# Designing a two-helix binder against a DUF1844 domain

The target is the DUF1844 domain-containing protein from Pirellulaceae.

Target sequence: MSEPNNEPELVVDNDWKSQVEKEKTAPAESPDADDPTASLPPASLAMLISTFYSQAMMALGVMANPSTNEKSTDLMMAKHFIDTLEMLQEKTKGNTDDEEDKMFDEVLHLLRMAYVGAKKG

Starting binder: SLSRYLRYLLRYFRAMFRALRDAGEPFRLALRLFVKIVRDFAEASDDDDEEVEEILEAFEAIEERADESGGEDDEELFEKIFDYLDDALD

In silico complex, binder last:
Amino acid sequence: MSEPNNEPELVVDNDWKSQVEKEKTAPAESPDADDPTASLPPASLAMLISTFYSQAMMALGVMANPSTNEKSTDLMMAKHFIDTLEMLQEKTKGNTDDEEDKMFDEVLHLLRMAYVGAKKG
Amino acid sequence: SLSRYLRYLLRYFRAMFRALRDAGEPFRLALRLFVKIVRDFAEASDDDDEEVEEILEAFEAIEERADESGGEDDEELFEKIFDYLDDALD
């Protein structure tokens, strides 16, 4: 696979991405402010899934919020994070690899079971 | 540069693993997420990132053992996870 002439991706949104790349030195206080690629991973669905997983676990009272070091239980927010993951799974269908598919299924299964358990008290 | 982001990622997951251990919850899902993120990072980087490769190898071994043991080794594997993360974040 190769795209030597045009970008493999459509560049319709390249204005904001071009601005972001121009602002790679935005954290000018960073020791490697001019290191464009070695300092950042690619965007990943796994990291997004991890984020919603941890948010749901915090809302279920299982994890403390790392910013506050406090546990809290908010089942309405927990359900919201689970519903959001379900929406993401559906919206990304057909554009995920086998590991991402399995991660969606496993995260959602675990969170649904924990949610049911938390409702029973 | 890379170790800075990697350090942030390690701190994020260390907090998650710690919370799971404190709650008595299985860590295997968080471990799979972590390994996937690190693997994707390693594939996007050239082969010259020794820190990413070392982390990936260590946690892939832990992941494989967790899968094989079916949860029987979880206390030992948590200890390995924390020992590694604490050492790497030193």

Nothing here was measured in a laboratory: a structure prediction model supplied the structures, and its judgement of each interface decided every effect described.

## Valine in place of Ala30, asparagine in place of Leu33

The starting design is the current lead. What happens when these two neighbours on the binder's helix 2 change together?

The variant is predicted to bind more weakly, so the lead stays. In the lead, Leu33 packs against the target's Ile49, Ser50, Tyr53 and Met103, while Ala30 only grazes Tyr53. The variant has no reliably modelled pose, so its new contacts can't be read. Asparagine's polar side chain probably suits this largely nonpolar pocket poorly, but valine's share can't be separated.

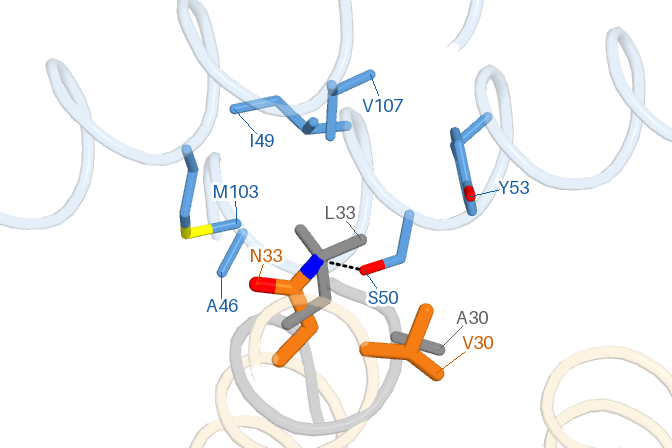
Close-up of asparagine in place of Leu33 and valine in place of Ala30, with the old side chains gray, the new ones orange, and the target's Ala46, Ile49, Ser50, Tyr53, Met103 and Val107 blue. Only one of the repeated predictions is pictured each time, with dashes for its possible hydrogen bonds; the text follows the consensus of the predictions, so the two can differ.

## Isoleucine in place of Leu20

Leu20 sits on helix 1. Does it matter if its side chain keeps the same atoms but branches closer to the backbone?

It does: the modelled interface deteriorates, and leucine is kept. Leu20 makes only light contact with the target's Tyr53 and Met57, and the variant gives no dependable pose. Both side chains are nonpolar and equal in size, so the contacts don't explain the loss.

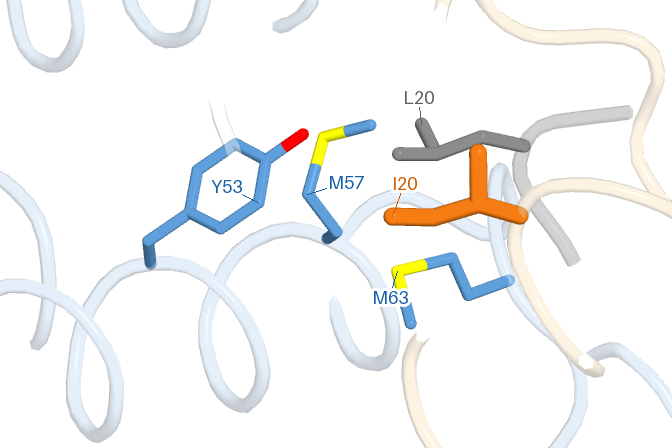
Close-up of isoleucine in place of Leu20, with the target's Tyr53, Met57 and Met63.

## Arginine in place of Lys36

On helix 2, how does one positively charged side chain compare with another?

The arginine variant is predicted to bind more tightly and becomes the current lead. Lys36 packs against the target's Ala46, Glu99 and Met103 and forms salt bridges with Asp97 and Glu99. Arg36 keeps all of these and adds both packing and a salt bridge with Glu100. The likely reason is that arginine's larger charged group can serve more of this acidic cluster at once.

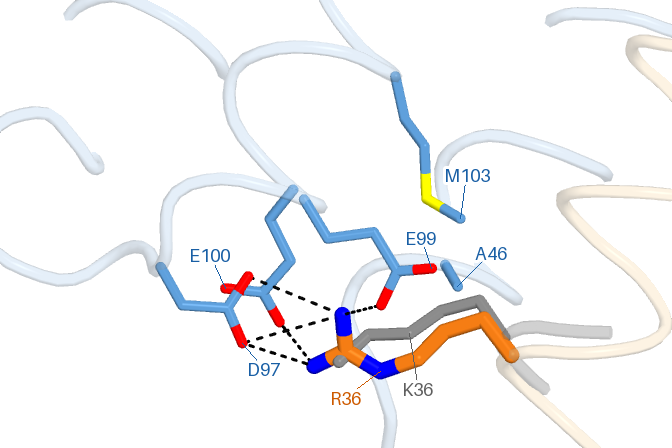
Close-up of arginine in place of Lys36, with the target's Ala46, Asp97, Glu99, Glu100 and Met103.

## Isoleucine in place of Tyr5

Tyr5 lies near the start of helix 1. Can an aliphatic side chain take over from it?

Not in the model: the interface deteriorates badly, and Tyr5 stays. It packs against the target's Pro41, whereas the isoleucine variant settles into no trustworthy pose. Losing a single proline contact seems too little to account for so large a drop, so the cause remains open.

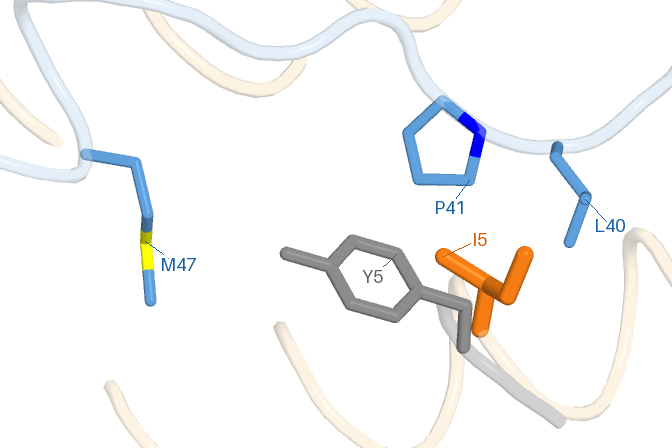
Close-up of isoleucine in place of Tyr5, the variant laid onto the earlier design's pose, with the target's Leu40, Pro41 and Met47.

## Histidine in place of Leu9, phenylalanine in place of Leu20

Two leucines on helix 1 give way to ring-bearing side chains. How does the pair fare?

This variant is predicted to bind more weakly, and both leucines remain. Leu9 packs against the target's Met47, and Leu20 lightly touches Tyr53, Met57 and Met63. No confident arrangement replaces them. Histidine is more polar than leucine, which may suit Met47 less well, but the two mutations were not tested apart here.

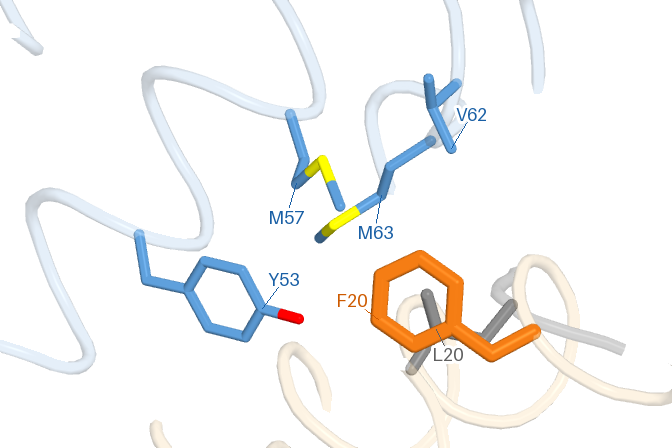
Close-up of phenylalanine in place of Leu20, with the target's Tyr53, Met57, Val62 and Met63.

## Arginine in place of Glu25, methionine in place of Phe41

One mutation reverses a charge in the loop between the helices; the other removes an aromatic ring from helix 2. What is their joint effect?

The modelled interface deteriorates, and neither mutation is carried forward. Glu25 had packed against the target's Val62, and Phe41 against its Pro41. The variant's pose is too uncertain to show what replaces those contacts. Loss of the ring beside Pro41 may contribute, though nothing isolates it from the charge reversal.

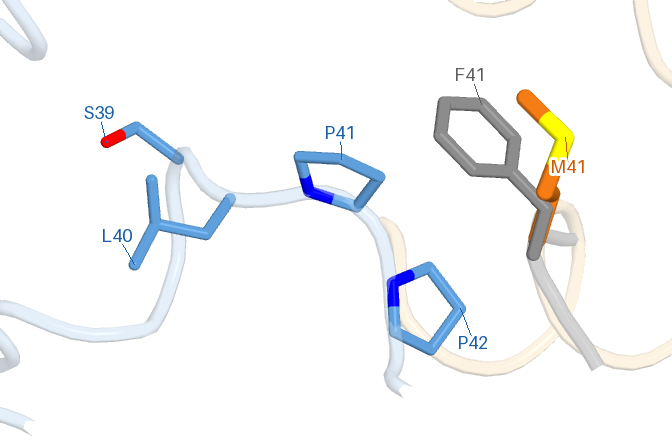
Close-up of methionine in place of Phe41, with the target's Ser39, Leu40, Pro41 and Pro42.

## Proline in place of Arg4

Proline often disrupts helices, but position 4 is close to the beginning of helix 1. Is it accepted there?

Yes: the variant is predicted to bind more tightly and becomes the current lead. Arg4 has no steady contact with the target in the previous lead, and Pro4 gains only a slight touch on the target's Ser39. That is too little to explain the improvement. Proline is generally better tolerated in a helix's first turn than in its middle, which may be why it does no harm.

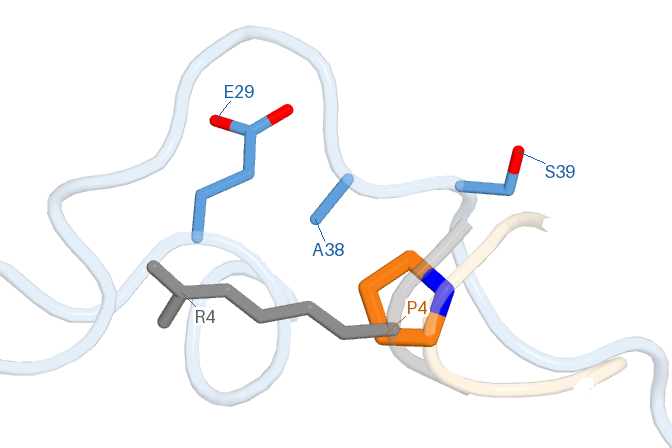
Close-up of proline in place of Arg4, with the target's Glu29, Ala38 and Ser39.

## Aspartate in place of Leu29

What if a nonpolar side chain on helix 2 becomes a negatively charged one?

The modelled interface deteriorates severely, and Leu29 is retained. This leucine packs against the target's Tyr53, Glu106 and Val107; the aspartate variant has no reliable pose. A negative charge placed near Glu106 and against nonpolar Val107 would be expected to be unfavourable.

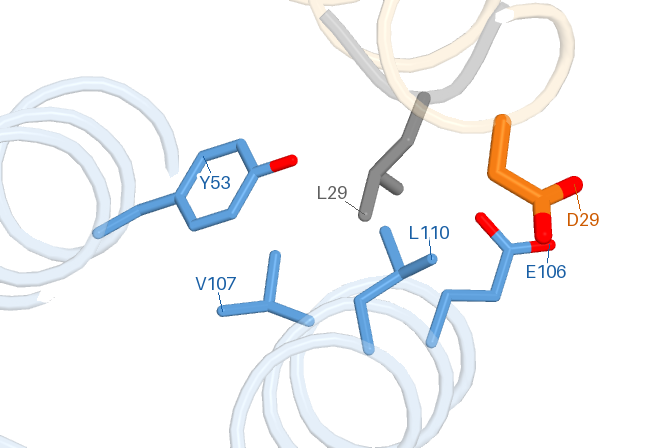
Close-up of aspartate in place of Leu29, with the target's Tyr53, Glu106, Val107 and Leu110.

## Histidine in place of Tyr12, isoleucine in place of Leu20

Both positions are on helix 1. Can histidine stand in for tyrosine while isoleucine occupies position 20?

The pair is predicted to bind more weakly, so the lead is unchanged. Tyr12 packs against the target's Met47 and Ser50, with hydrogen bonds to Ser54 and the backbone of Ser50. His12 keeps the Met47 packing and one hydrogen bond to Ser50. Leu20's packing on Met63 gives way to light touches by Ile20 on Tyr53 and Met57.

Elsewhere, the binder's Phe13 gains Ser50, but Glu25 loses Val62 and Arg39 loses its salt bridge with Glu99. Isoleucine at position 20 also did worse alone, in an earlier lead, so histidine can't be given all the blame.

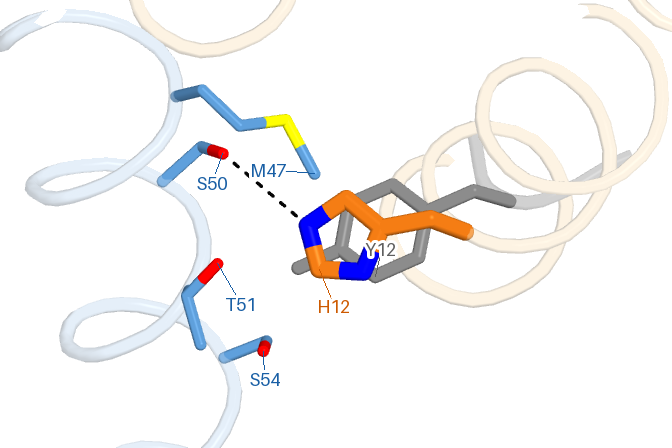
Close-up of histidine in place of Tyr12, with the target's Met47, Ser50, Thr51 and Ser54.

## Phenylalanine in place of Tyr12

This mutation keeps the aromatic ring and removes only its hydroxyl group. Is that hydroxyl worth having?

Apparently not: the modelled interface improves, and Phe12 enters the current lead. The hydrogen bonds to the target's Ser50 and Ser54 disappear, yet packing against Met47 and Ser50 remains. A plausible reading is that a wholly nonpolar ring suits the packing beside Met47 better than one carrying a polar group.

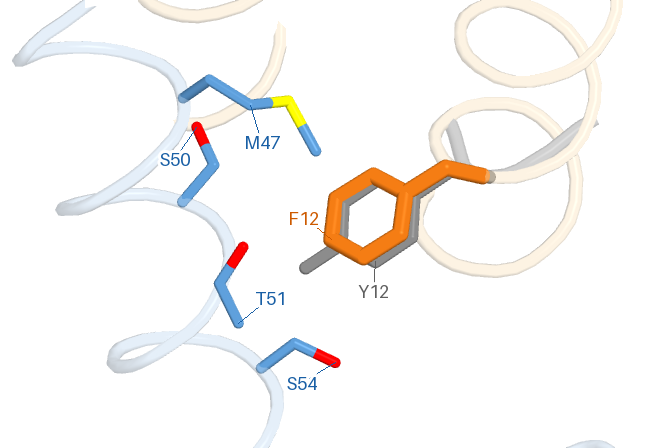
Close-up of phenylalanine in place of Tyr12, with the target's Met47, Ser50, Thr51 and Ser54.

## Tyrosine in place of Arg36

Tyrosine can pack and form hydrogen bonds, but it lacks arginine's positive charge. Is that enough at position 36?

The variant is predicted to bind far more weakly, and Arg36 stays. Tyr36 still packs against the target's Ala46, Glu99, Glu100 and Met103, and hydrogen bonds to Asp97 and Glu100. What vanishes is the set of salt bridges with Asp97, Glu99 and Glu100. Losing positive charge amid these acids is the likeliest problem. The binder's Leu33 also loses Ala46 and Ile49, and its Arg39 loses a salt bridge with Glu99.

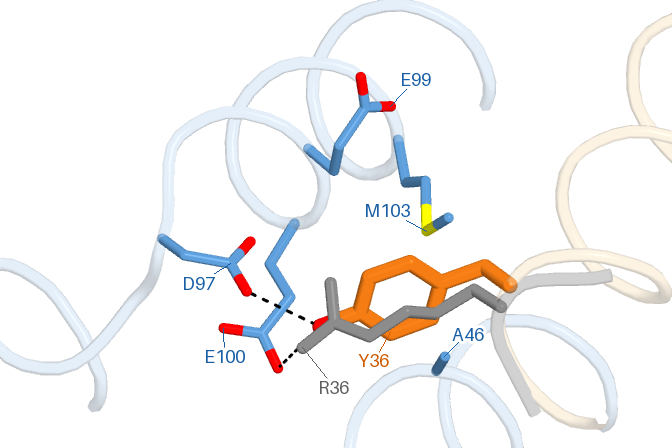
Close-up of tyrosine in place of Arg36, with the target's Ala46, Asp97, Glu99, Glu100 and Met103.

## Isoleucine in place of Ala23

Ala23 lies towards the end of helix 1. Would a bigger nonpolar side chain help there?

The modelled interface deteriorates greatly, and alanine is kept. Ala23 already packs against the target's Val62, while the isoleucine variant yields no confident pose. The added bulk may not fit, although the missing pose prevents a direct check.

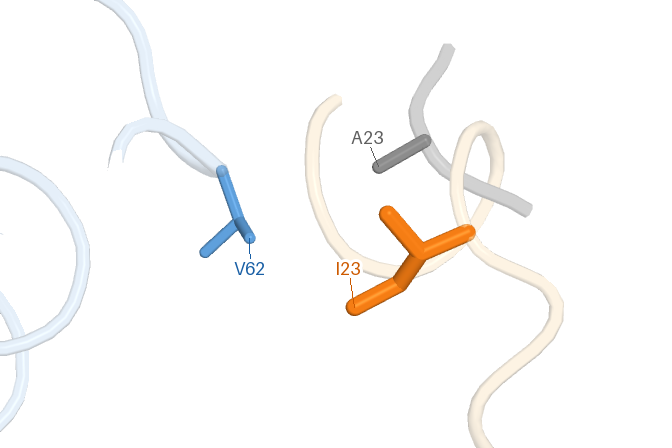
Close-up of isoleucine in place of Ala23, with the target's Val62.

## Leucine in place of Ala23, tyrosine in place of Leu29, leucine in place of Phe41

Three positions change at once, one on helix 1 and two on helix 2. Where does that leave the interface?

It is predicted to bind far more weakly, and none of the three is adopted. Leu23 still packs against the target's Val62, and Leu41 still meets Pro41. Tyr29, however, keeps only Glu106, losing Tyr53 and Val107.

There are wider shifts. The binder's Ala15 gains Met63 and Glu25 gains Leu110, while Phe12 loses Met47, Leu20 loses Met63 and Glu25 loses Val62. Tyrosine's poorer packing may contribute, but the trio can't be untangled.

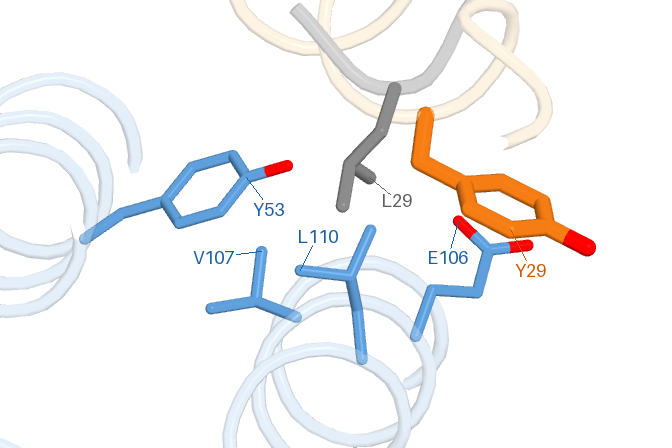
Close-up of tyrosine in place of Leu29, with the target's Tyr53, Glu106, Val107 and Leu110.

## Lysine in place of Tyr5, isoleucine in place of Leu9

These positions sit one helical turn apart on helix 1. What does the combination do?

The modelled interface improves greatly, and both mutations join the current lead. Tyr5 had packed against the target's Leu40 and Pro41; Lys5 just brushes Leu40. Leu9 had lightly touched Met47, whereas Ile9 packs against Pro42. The binder's Tyr8 gains Leu40 and Phe12 gains Ser54, though Leu33 gives up Ala46 and Ile49.

Nonpolar Ile9 against Pro42 is a likely contributor, but the pair shares the credit.

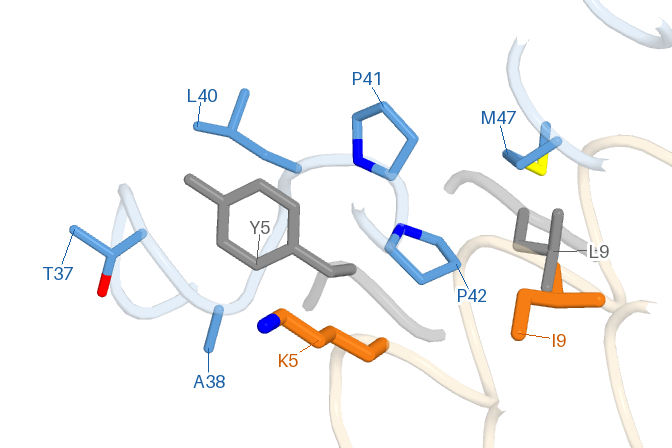
Close-up of lysine in place of Tyr5 and isoleucine in place of Leu9, with the target's Thr37, Ala38, Leu40, Pro41, Pro42 and Met47.

## Aspartate in place of Ala15, isoleucine in place of Met16, valine in place of Ile37

Two mutations fall on helix 1 and one on helix 2. How do they perform together?

The variant is predicted to bind more tightly, and all three are carried forward. Ala15's faint contact with the target's Pro66 becomes packing by Asp15. Met16 touched Tyr53 and Ser54; Ile16 touches Ser54 and Met63. Val37 keeps Ile37's packing on Ala46 and Met47.

The binder's Arg36 gains Ala46 and Asp40 gains Ser44, while Leu29 loses Tyr53. The contacts don't show which mutation matters most.

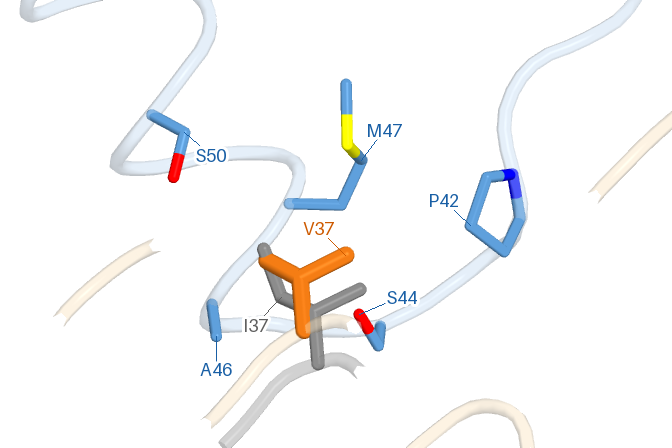
Close-up of valine in place of Ile37, with the target's Pro42, Ser44, Ala46, Met47 and Ser50.

## Leucine in place of Phe12

Position 12 stays nonpolar here but loses its ring. Is being nonpolar sufficient?

No: the variant is predicted to bind more weakly, and Phe12 remains. Phe12 packs against the target's Met47, Ser50, Thr51 and Ser54, but Leu12 reaches only Met47. The smaller, ringless side chain probably covers too little of this surface. The binder's Ile16 gains Met57, while Pro4 loses Ala38, Asp15 loses Pro66 and Leu20 loses Met63.

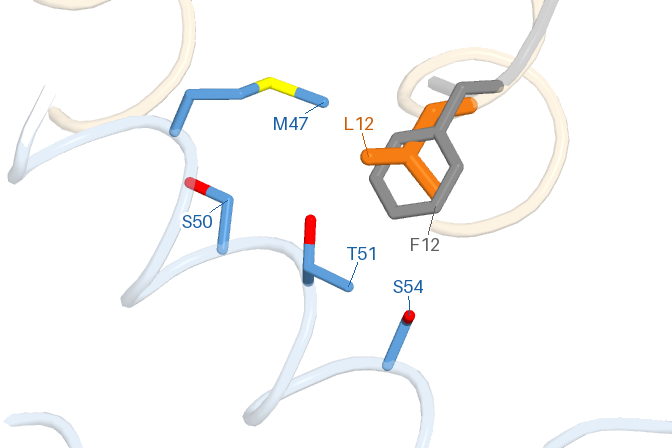
Close-up of leucine in place of Phe12, with the target's Met47, Ser50, Thr51 and Ser54.

## Proline in place of Arg11, histidine in place of Phe12, alanine in place of Leu29

The first two mutations are adjacent within helix 1; the third shortens a side chain on helix 2. Does the interface hold?

It deteriorates severely in the model, and the lead is unchanged. Arg11 has no steady target contact, but Phe12 packs against the target's Met47, Ser50, Thr51 and Ser54, and Leu29 against Glu106, Val107 and Leu110. No dependable pose survives. Proline inside a helix commonly disrupts it, a plausible cause that the other two mutations keep from being certain.

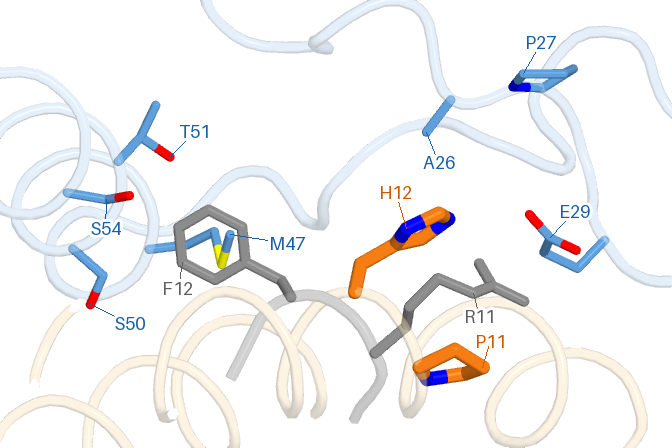
Close-up of histidine in place of Phe12 and proline in place of Arg11, the variant laid onto the earlier design's pose, with the target's Ala26, Pro27, Glu29, Met47, Ser50, Thr51 and Ser54.

## Valine in place of Leu29

Can a slightly smaller nonpolar side chain serve at position 29?

The predicted binding is essentially unchanged, and the lead keeps leucine. Val29 retains the target's Val107 and Leu110 but loses Glu106. The binder's Ala30 gains Tyr53 and Leu33 gains Ile49 and Ser50, while Tyr8 loses Met47. Valine's nonpolar character probably preserves enough of the packing.

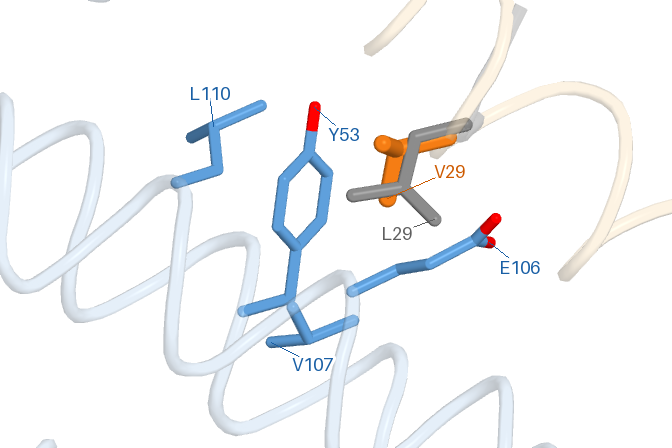
Close-up of valine in place of Leu29, with the target's Tyr53, Glu106, Val107 and Leu110.

## Lysine in place of Arg32

Both side chains are positively charged. Does helix 2 favour one of them at position 32?

The model sees no meaningful difference, and Arg32 stays in the lead. Either residue forms a salt bridge with the target's Glu106, so positive charge appears to be what counts at this position.

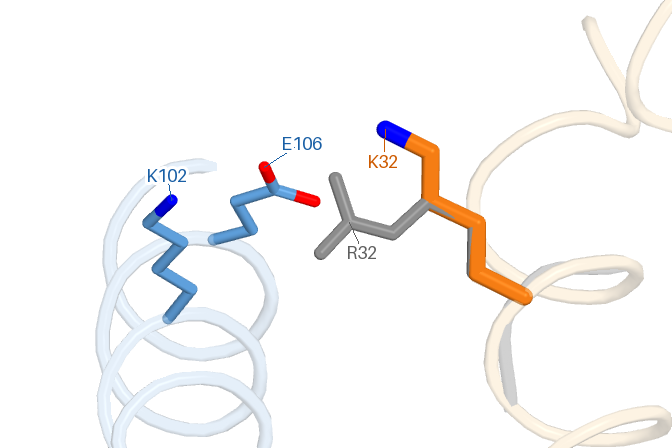
Close-up of lysine in place of Arg32, with the target's Lys102 and Glu106.

## The best design

The overall best is the lead formed by adding Asp15, Ile16 and Val37. It also carries Pro4, Lys5, Ile9, Phe12 and Arg36, and is predicted to bind far more tightly than the starting design.

Final binder: SLSPKLRYILRFFRDIFRALRDAGEPFRLALRLFVRVVRDFAEASDDDDEEVEEILEAFEAIEERADESGGEDDEELFEKIFDYLDDALD

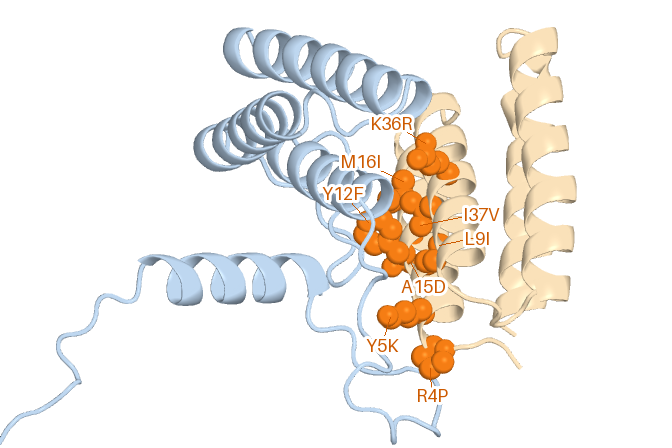
The whole final complex, with the target pale blue, the binder pale orange, and the side chains that differ from the start shown as orange spheres.

## What this target wants from a binder

The predictions favor a nonpolar face on helix 1, set against the target's loop prolines and the helix that follows them. Position 12 carries much of it and favors phenylalanine: tyrosine and leucine both did worse, and histidine appeared only in losing combinations. Isoleucine at position 9 looks useful against Pro42, although it arrived together with Lys5. Position 5 did poorly with isoleucine, yet lysine was accepted in that same pairing.

On helix 2, position 36 needs positive charge facing the target's Asp97, Glu99 and Glu100. Arginine is favored over lysine, and tyrosine fails despite keeping much of the packing. Position 32 also suits a positive charge, beside Glu106, with arginine and lysine equivalent. Position 29 should stay nonpolar against Val107 and Leu110: leucine and valine serve equally, while aspartate is strongly disfavored.

Some positions call for restraint. Leucine is the safest choice at position 20, and alanine at position 23, where isoleucine did much worse and leucine appeared in a failed combination. Keeping Leu33 and Phe41 is prudent, though their replacements were tested only alongside other changes. Proline is acceptable at position 4, near the start of helix 1, but risky deeper inside it.

The broad lesson is to match the target's nonpolar patches with well-fitting nonpolar side chains and its acidic cluster with positive charge. Counting contacts is not enough: losing two hydrogen bonds at position 12 accompanied a predicted gain, while keeping most of the packing at position 36 did not prevent a large predicted loss.